A binder for this site on a VRR-NUC domain containing protein has to handle mixed chemistry. Nonpolar side chains on the target's strands and a tryptophan near its C terminus lie beside charged loop residues, so covering the greasy surface must not strand the polar groups around it. The binder is a nanobody, numbered sequentially along its chain, as is the target. All structures are computed, and every change in binding is a model's prediction rather than a measurement.

Target: MIRERDIEAKVVALAKKAGWLSYKFVSPSQRGVPDRIFIRDGCVIFIEFKAPGKTPTPLQAATISKLRKADCTVHVCDSVESACNALWI

Starting nanobody: QVQLVESGGALVQPGGSLRLSCAASGFTLNSVDSRWYRQAPGKEREWVAGMMKYGKGTSYEDSVKGRFTISRDDARNTVYLQMNSLKPEDTAVYYCNVLLENNYWGQGTQVTVSS

Folding the sequences together gives this model.
């Protein structure tokens, strides 16, 4: 069974090799933030990782919507391939 | 329906310049990240340049940095790739790409850099 954490770990490794700075994204005061922030040349992309076929919870979806309304780029990715495409790899 | 159409590919000599165009329809280019990829014969498609939505930033693959520039004309709903100081290794089919609910690709435009 492919787990979210396995997808995330692989993508982080590939993103770093491709020149992306990557951090876990945590908000102590706001639940449902995306899992990671990726930065390259001042371009910022948030990714919420999911196991294959899974989607964000309602809380996560609401938080992602707020970030998108603030003109952030946020992707939900349930595979290494989809995440790499989101990160321009 | 979402559609991307690339144009501007040509045969040029090394050191030459070209501007590629990607006309979009069915959505507003300014509201999404735009990307250029290329694929040389027998090789995997590789990312070349990206532009964040609302012009919030650009990034380039290392081998094209300083030579290629991505830009956008919002009135024409078109993204461009200005390619200067072209080298034979830039020979490829060039594709524009956006990620909405799905990946959307144009059909590509051929760039050939040869003496």
């Amino acid at each position: 069974m492919i787990r979210e954490r396995d997808i995330e770990a692989k993508v982080v490794a590939l993103a770093k090799k491709a020149g992306w700075l990557s951090y876990k994204f945590v908000s102590p005061s706001q639940r449902g933030v995306p899992d990671r922030i990726f930065i390259r040349d001042g371009c910022v992309i948030f990714i919420e990782f999911k196991a294959p076929g899974k989607t964000p919870t309602p809380l996560q979806a609401a938080t992602i919507s707020k970030l998108r309304k603030a003109d952030c780029t946020v992707h939900v990715c349930d595979s290494v391939e989809s995440a790499c495409n989101a990160l321009w790899i | 329906q979402v559609q991307l159409v690339e144009s501007g590919g040509a045969l040029v000599q090394p050191g030459g310049s070209l501007r590629l165009s990607c006309a979009a329809s069915g959505f507003t280019l300014n509201s999404v990240d735009s990307r250029w990829y290329r694929q040389a014969p027998g090789k995997e498609r590789e990312w070349v340049a990206g532009m964040m939505k609302y012009g919030k930033g650009t990034s380039y693959e290392d081998s094209v940095k300083g030579r290629f520039t991505i830009s956008r004309d919002d009135a024409r709903n078109t993204v461009y790739l200005q390619m200067n100081s072209l080298k034979p290794e830039d020979t490829a089919v060039y594709y524009c790409n956006v990620l909405l609910e799905n990946n959307y690709w144009g059909q590509g435009t051929q760039v050939t850099v040869s003496s």

Each trial mutates the incumbent, the best nanobody so far, and is compared with it.

## Trial 1

G50Y+G57I replaces CDR2 glycines that graze target W88 and C43, respectively. Predicted affinity falls steeply. No credible pose emerges; crowding is plausible, but could come from either position.

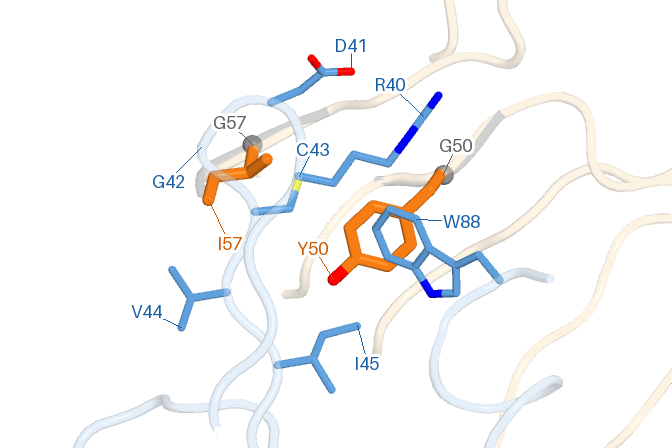
G50Y+G57I overlaid on the earlier pose near target C43 and W88, with old side chains gray, new ones orange and target residues blue. Here and below, any dashes link polar atoms that lie close in one sampled model; the text goes by what most predictions agree on, which may be fewer bonds.

## Trial 2

L99V shortens a CDR3 leucine resting on target H75 and A86. In silico, it should lower affinity sharply. The model cannot place the variant reliably, so contacts offer no explanation.

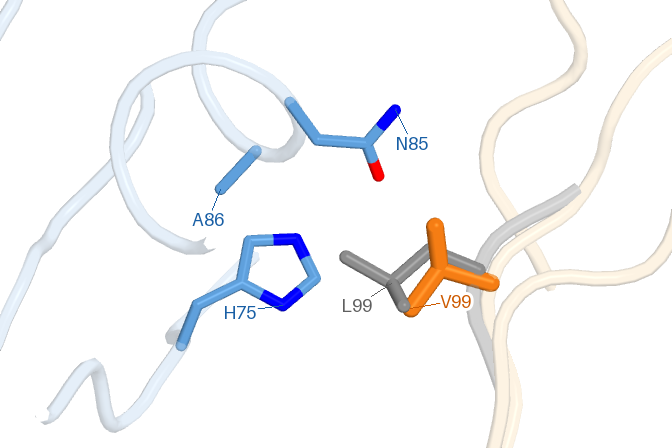
L99V overlaid on the earlier pose near target H75, N85 and A86.

## Trial 3

G50T+Y54E alters the glycine beside target W88 and a CDR2 tyrosine against target D71. The variant is expected to bind far less tightly, and docking becomes uncertain. Threonine may crowd the tryptophan, or glutamate may repel the aspartate.

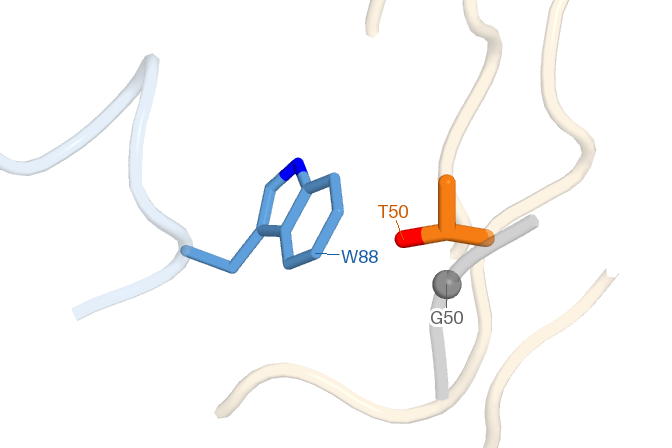
G50T beside target W88.

## Trial 4

T58A trims a CDR2 threonine that brushes target D41 and C43. The predicted effect on binding is essentially nil, and the mutation is not kept. Alanine makes the same glancing contacts, suggesting the hydroxyl contributes little.

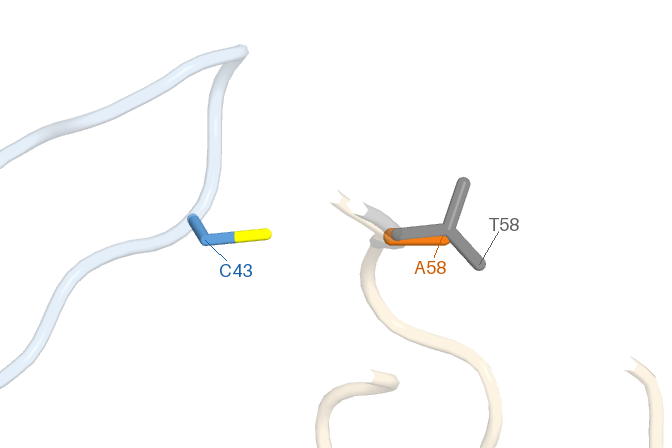
T58A beside target C43.

## Trial 5

D33W+G57V changes the glycine near target C43 and a CDR1 aspartate that hydrogen-bonds to target T73 and lies against W88. Computed affinity drops heavily, with no dependable pose. Both replacements add bulk, and tryptophan cannot accept the aspartate's hydrogen bond, so either could be responsible.

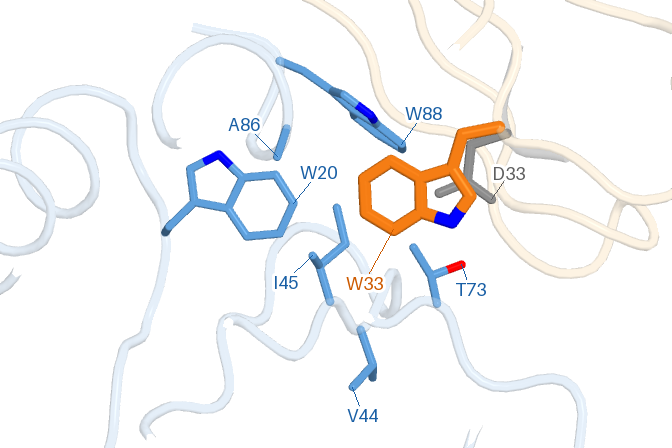
D33W overlaid on the earlier pose near target I45, T73 and W88.

## Trial 6

In R35M+M52L, the CDR1 arginine hydrogen-bonds to target N85 and leans on W88, while the CDR2 methionine covers target C43, I45 and W88. In silico, the pair should raise affinity, and it becomes the incumbent.

M35 gives up the hydrogen bonds but stays on W88, and L52 covers the same patch as before. Binder N103 now packs against target N85, while binder D33 and S59 ease off W88. An uncharged border may suit the tryptophan better, though neither mutation can be credited alone.

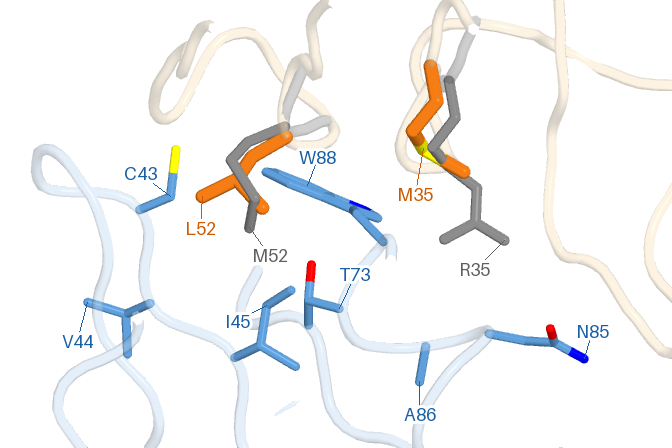
R35M+M52L among target C43, I45, N85 and W88.

## Trial 7

S34D+K56R changes a CDR1 serine with no consistent target contact and a CDR2 lysine skimming target G42 and D71. The variant should bind much less tightly in the model, which finds no convincing complex. These sparse contacts do not explain the loss.

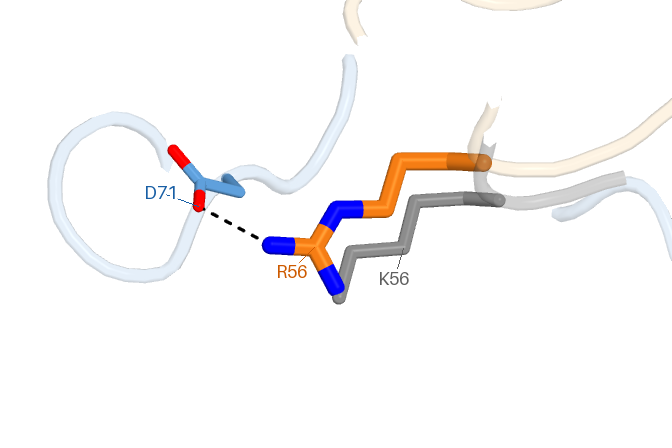
K56R near target D71.

## Trial 8

K53R+Y54N alters CDR2 neighbors that both touch target D71, the lysine also hydrogen-bonding to the backbone of target C72. The predicted effect is favorable, and both are carried forward.

R53 forms a salt bridge with D71 and hydrogen-bonds to the target backbone at R68 and C72, while N54 stays against D71. Binder D33 regains target W88, and binder S59 loses its hydrogen bond to target R40. Guanidinium can serve several acceptors at once, which may explain the gain, but the asparagine's share is unresolved.

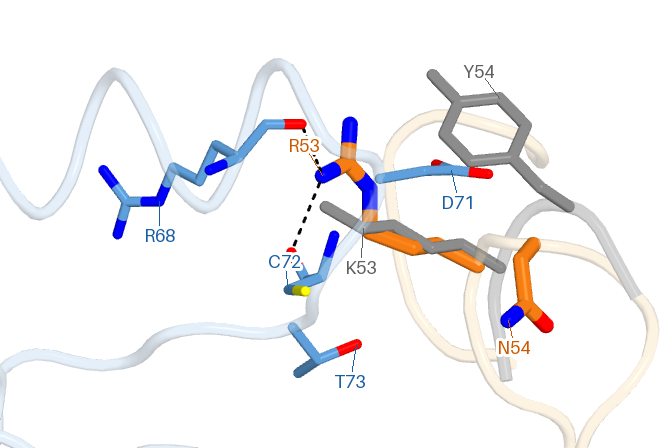
K53R+Y54N beside target R68, D71 and C72.

## Trial 9

L99V returns, with the leucine now touching target H75, N85 and A86. Predicted affinity rises, and this variant takes over as incumbent.

Valine keeps H75 and N85 but releases A86. Binder R53 loses its backbone bond to target R68 and sits near that residue's positive charge. These contacts hardly explain a gain. The reversal from trial 2 suggests that valine's value depends on the mutations adopted since.

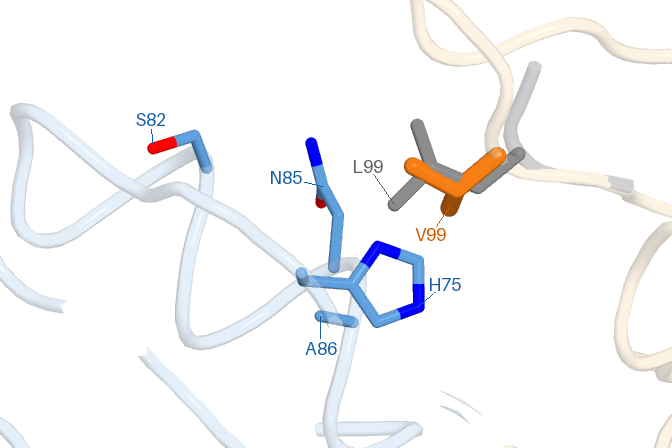
L99V beside target H75, N85 and A86.

## Trial 10

D33R+V99Y replaces the aspartate on target T73 and W88 and the valine on target H75 and N85. In silico, affinity should fall drastically. No trustworthy pose remains, perhaps because of the charge reversal or the added bulk at either site.

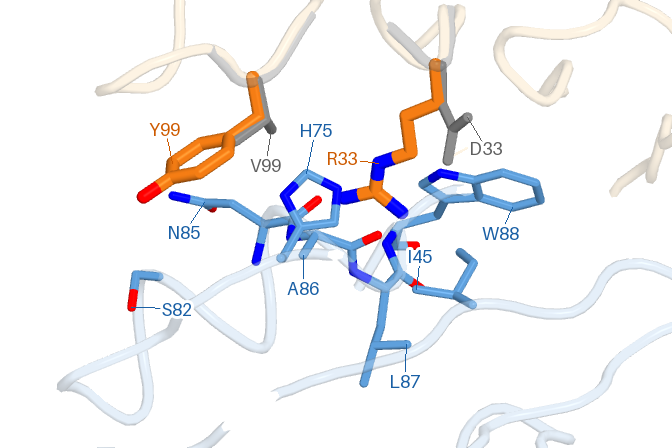
D33R+V99Y overlaid on the earlier pose near target H75, N85 and W88.

## Trial 11

G50T+V99S changes the glycine bordering target W88 and the valine against target H75 and N85. The variant is predicted to bind far more weakly and has no settled pose. Serine offers less nonpolar surface, but G50T also featured in trial 3 and could account for the loss.

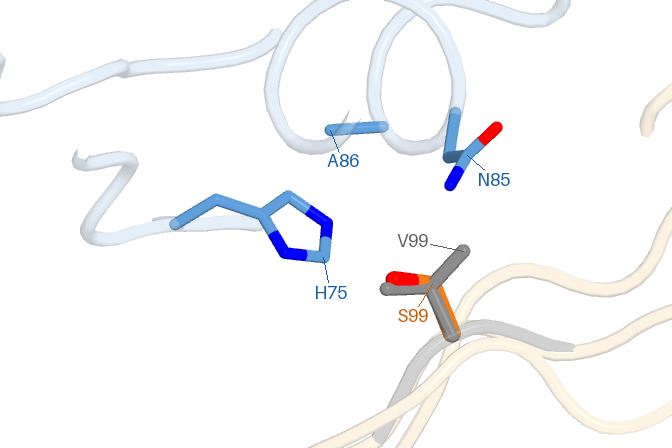
V99S overlaid on the earlier pose near target H75, N85 and A86.

## Trial 12

D33N neutralizes the aspartate that hydrogen-bonds to target T73 and touches W88. The computed effect is unfavorable, though not drastic. Asparagine keeps T73 but leaves W88, even as hydrogen bonds return between binder R53 and target R68, and binder Y60 and target R40. Since the shape barely changes, the charge probably matters.

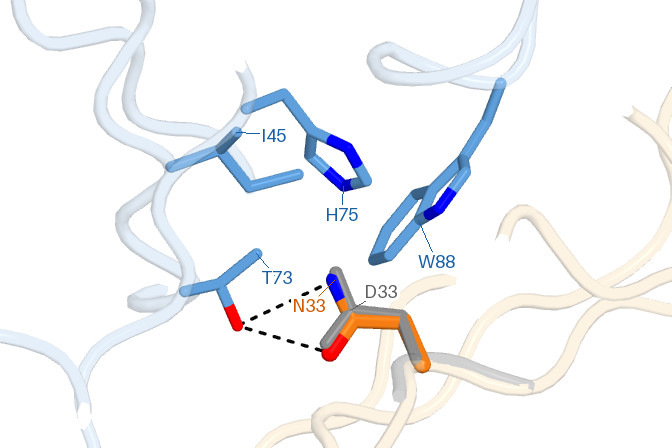
D33N beside target T73 and W88.

## Trial 13

G50M alone adds a side chain where glycine just reaches target W88. Predicted affinity plunges, and the model finds no reliable pose. This isolates position 50: even a flexible side chain seems not to fit, although the backbone might also need glycine.

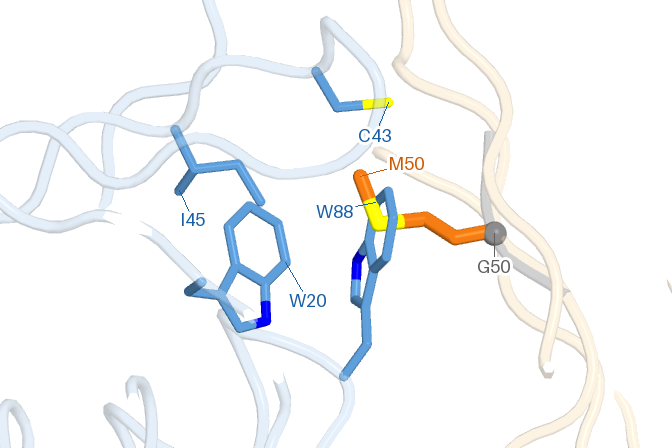
G50M overlaid on the earlier pose near target C43, I45 and W88.

## Trial 14

G50V+S59G changes that same glycine beside target W88 and a CDR2 serine hydrogen-bonded to target D41. In silico, the pair should greatly reduce affinity. The complex is poorly defined, consistent with crowding at 50, though losing the hydroxyl may contribute.

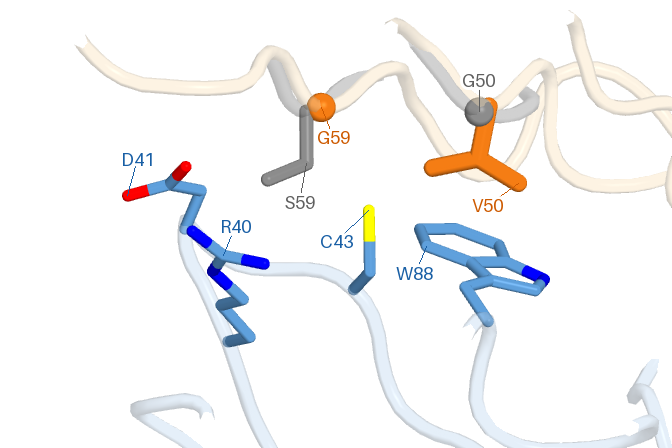
G50V+S59G near target D41 and W88.

## Trial 15

D33S+T58S shrinks the aspartate on target T73 and W88 and the threonine skimming target D41 and C43. The variant is expected to bind much less tightly.

S33 only grazes target T73, H75 and W88, and S58 barely reaches C43. Binder Y37 slips off W88 and binder V99 off H75, despite new hydrogen bonds from CDR2. Since 58 tolerated alanine earlier, the lost hydrogen bond at 33 is the likelier cause.

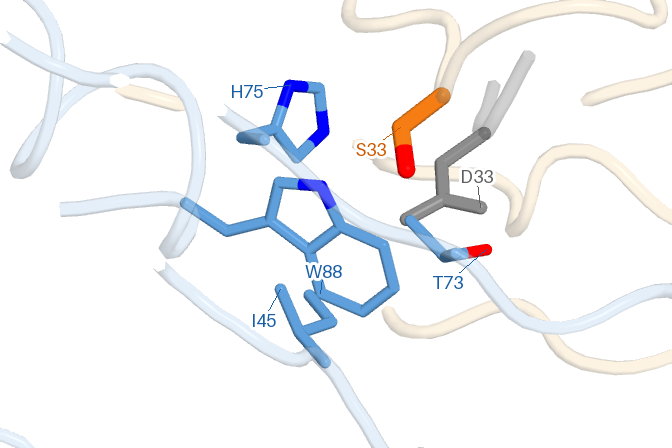
D33S near target T73, H75 and W88.

## Trial 16

N54H+S59Y puts rings in place of the asparagine now barely meeting target D71 and the serine bonded to target D41. The predicted effect is strongly unfavorable, with no firm pose. Position 54 has accommodated tyrosine before, so crowding at 59 seems more likely.

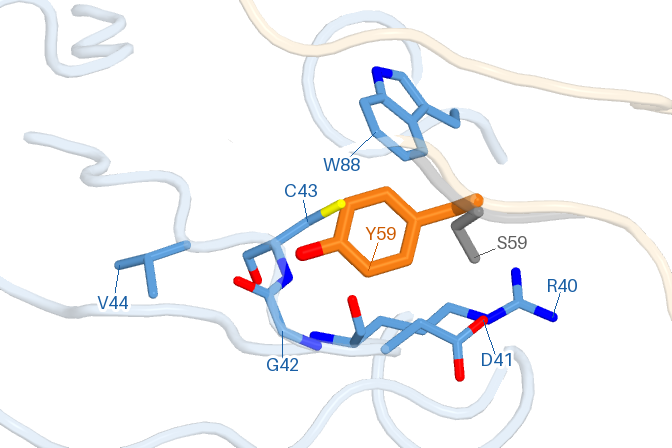
S59Y overlaid on the earlier pose near target R40, D41 and W88.

## Trial 17

G57D+N103Y replaces the glycine by target C43 and a CDR3 asparagine hydrogen-bonded to target N85. Modelled affinity falls a long way, and placement becomes uncertain. Either a charge beside the cysteine or a disrupted amide pairing could be the cause.

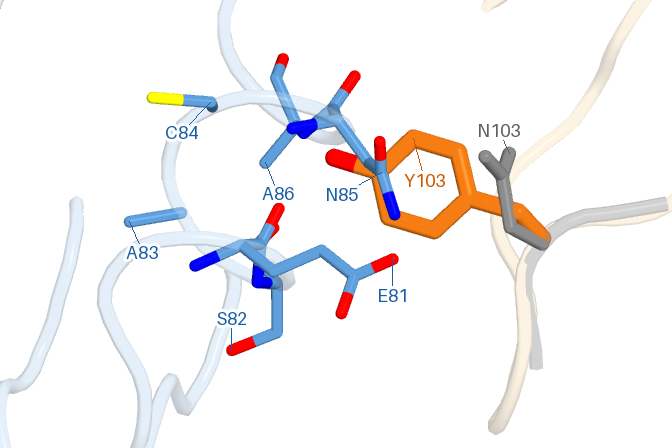
N103Y overlaid on the earlier pose near target S82, N85 and A86.

## Trial 18

S59P removes the hydroxyl that bonds to target D41. In silico, it should lower affinity markedly. Proline packs against target R40, D41, C43 and W88, but binder D33 loses target T73 and binder Y37 loses W88. The ring apparently shifts the nanobody, gaining local contact at the expense of more useful interactions.

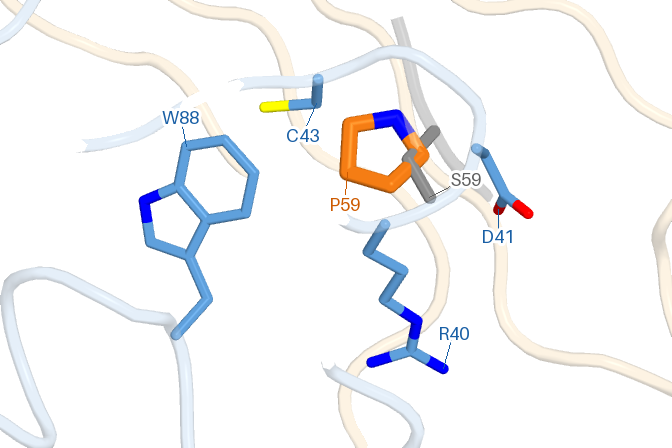
S59P among target R40, D41, C43 and W88.

## Trial 19

R53Y replaces the arginine that pairs with target D71 and bonds to the backbone of target C72. The variant is predicted to bind far less tightly. Tyrosine keeps the backbone bond and packs on C72 and T73, but the salt bridge disappears and binder V99 leaves target H75. The ion pair seems worth more than the added packing.

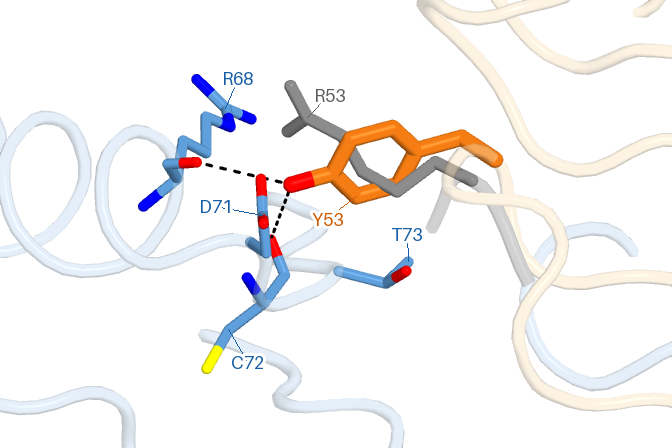
R53Y beside target D71, C72 and T73.

## What the target wants

The best design carries R35M+M52L+K53R+Y54N+L99V. It is predicted to bind far better than the starting nanobody, with a confidently modelled interface.

Final nanobody: QVQLVESGGALVQPGGSLRLSCAASGFTLNSVDSMWYRQAPGKEREWVAGMLRNGKGTSYEDSVKGRFTISRDDARNTVYLQMNSLKPEDTAVYYCNVVLENNYWGQGTQVTVSS

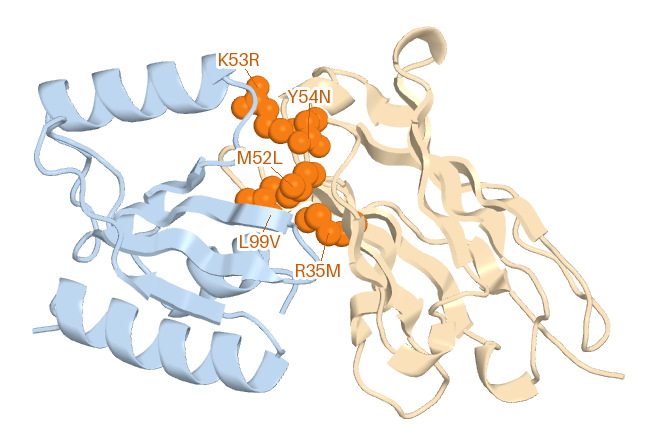
The final complex, with the target pale blue, the binder pale orange and side chains that differ from the start as orange spheres.

The predictions favor a nonpolar collar around target W88, formed by binder M35, L52 and framework Y37 and W47, with L52 also covering target C43 and I45. Around it they favor specific polar partners: aspartate at binder 33 for target T73, arginine at 53 for target D71 and the C72 backbone, and serine at 59 for target D41. In CDR3, valine at 99 suits target H75 and N85 once the other mutations are present. Asparagine at 103 also pairs with N85, though it is never tested alone.

The predictions argue for keeping glycine at binder 50, and more tentatively at 57, which only changes alongside other positions. They disfavor neutralizing 33, putting proline at 59, and trading the salt bridge at 53 for aromatic packing.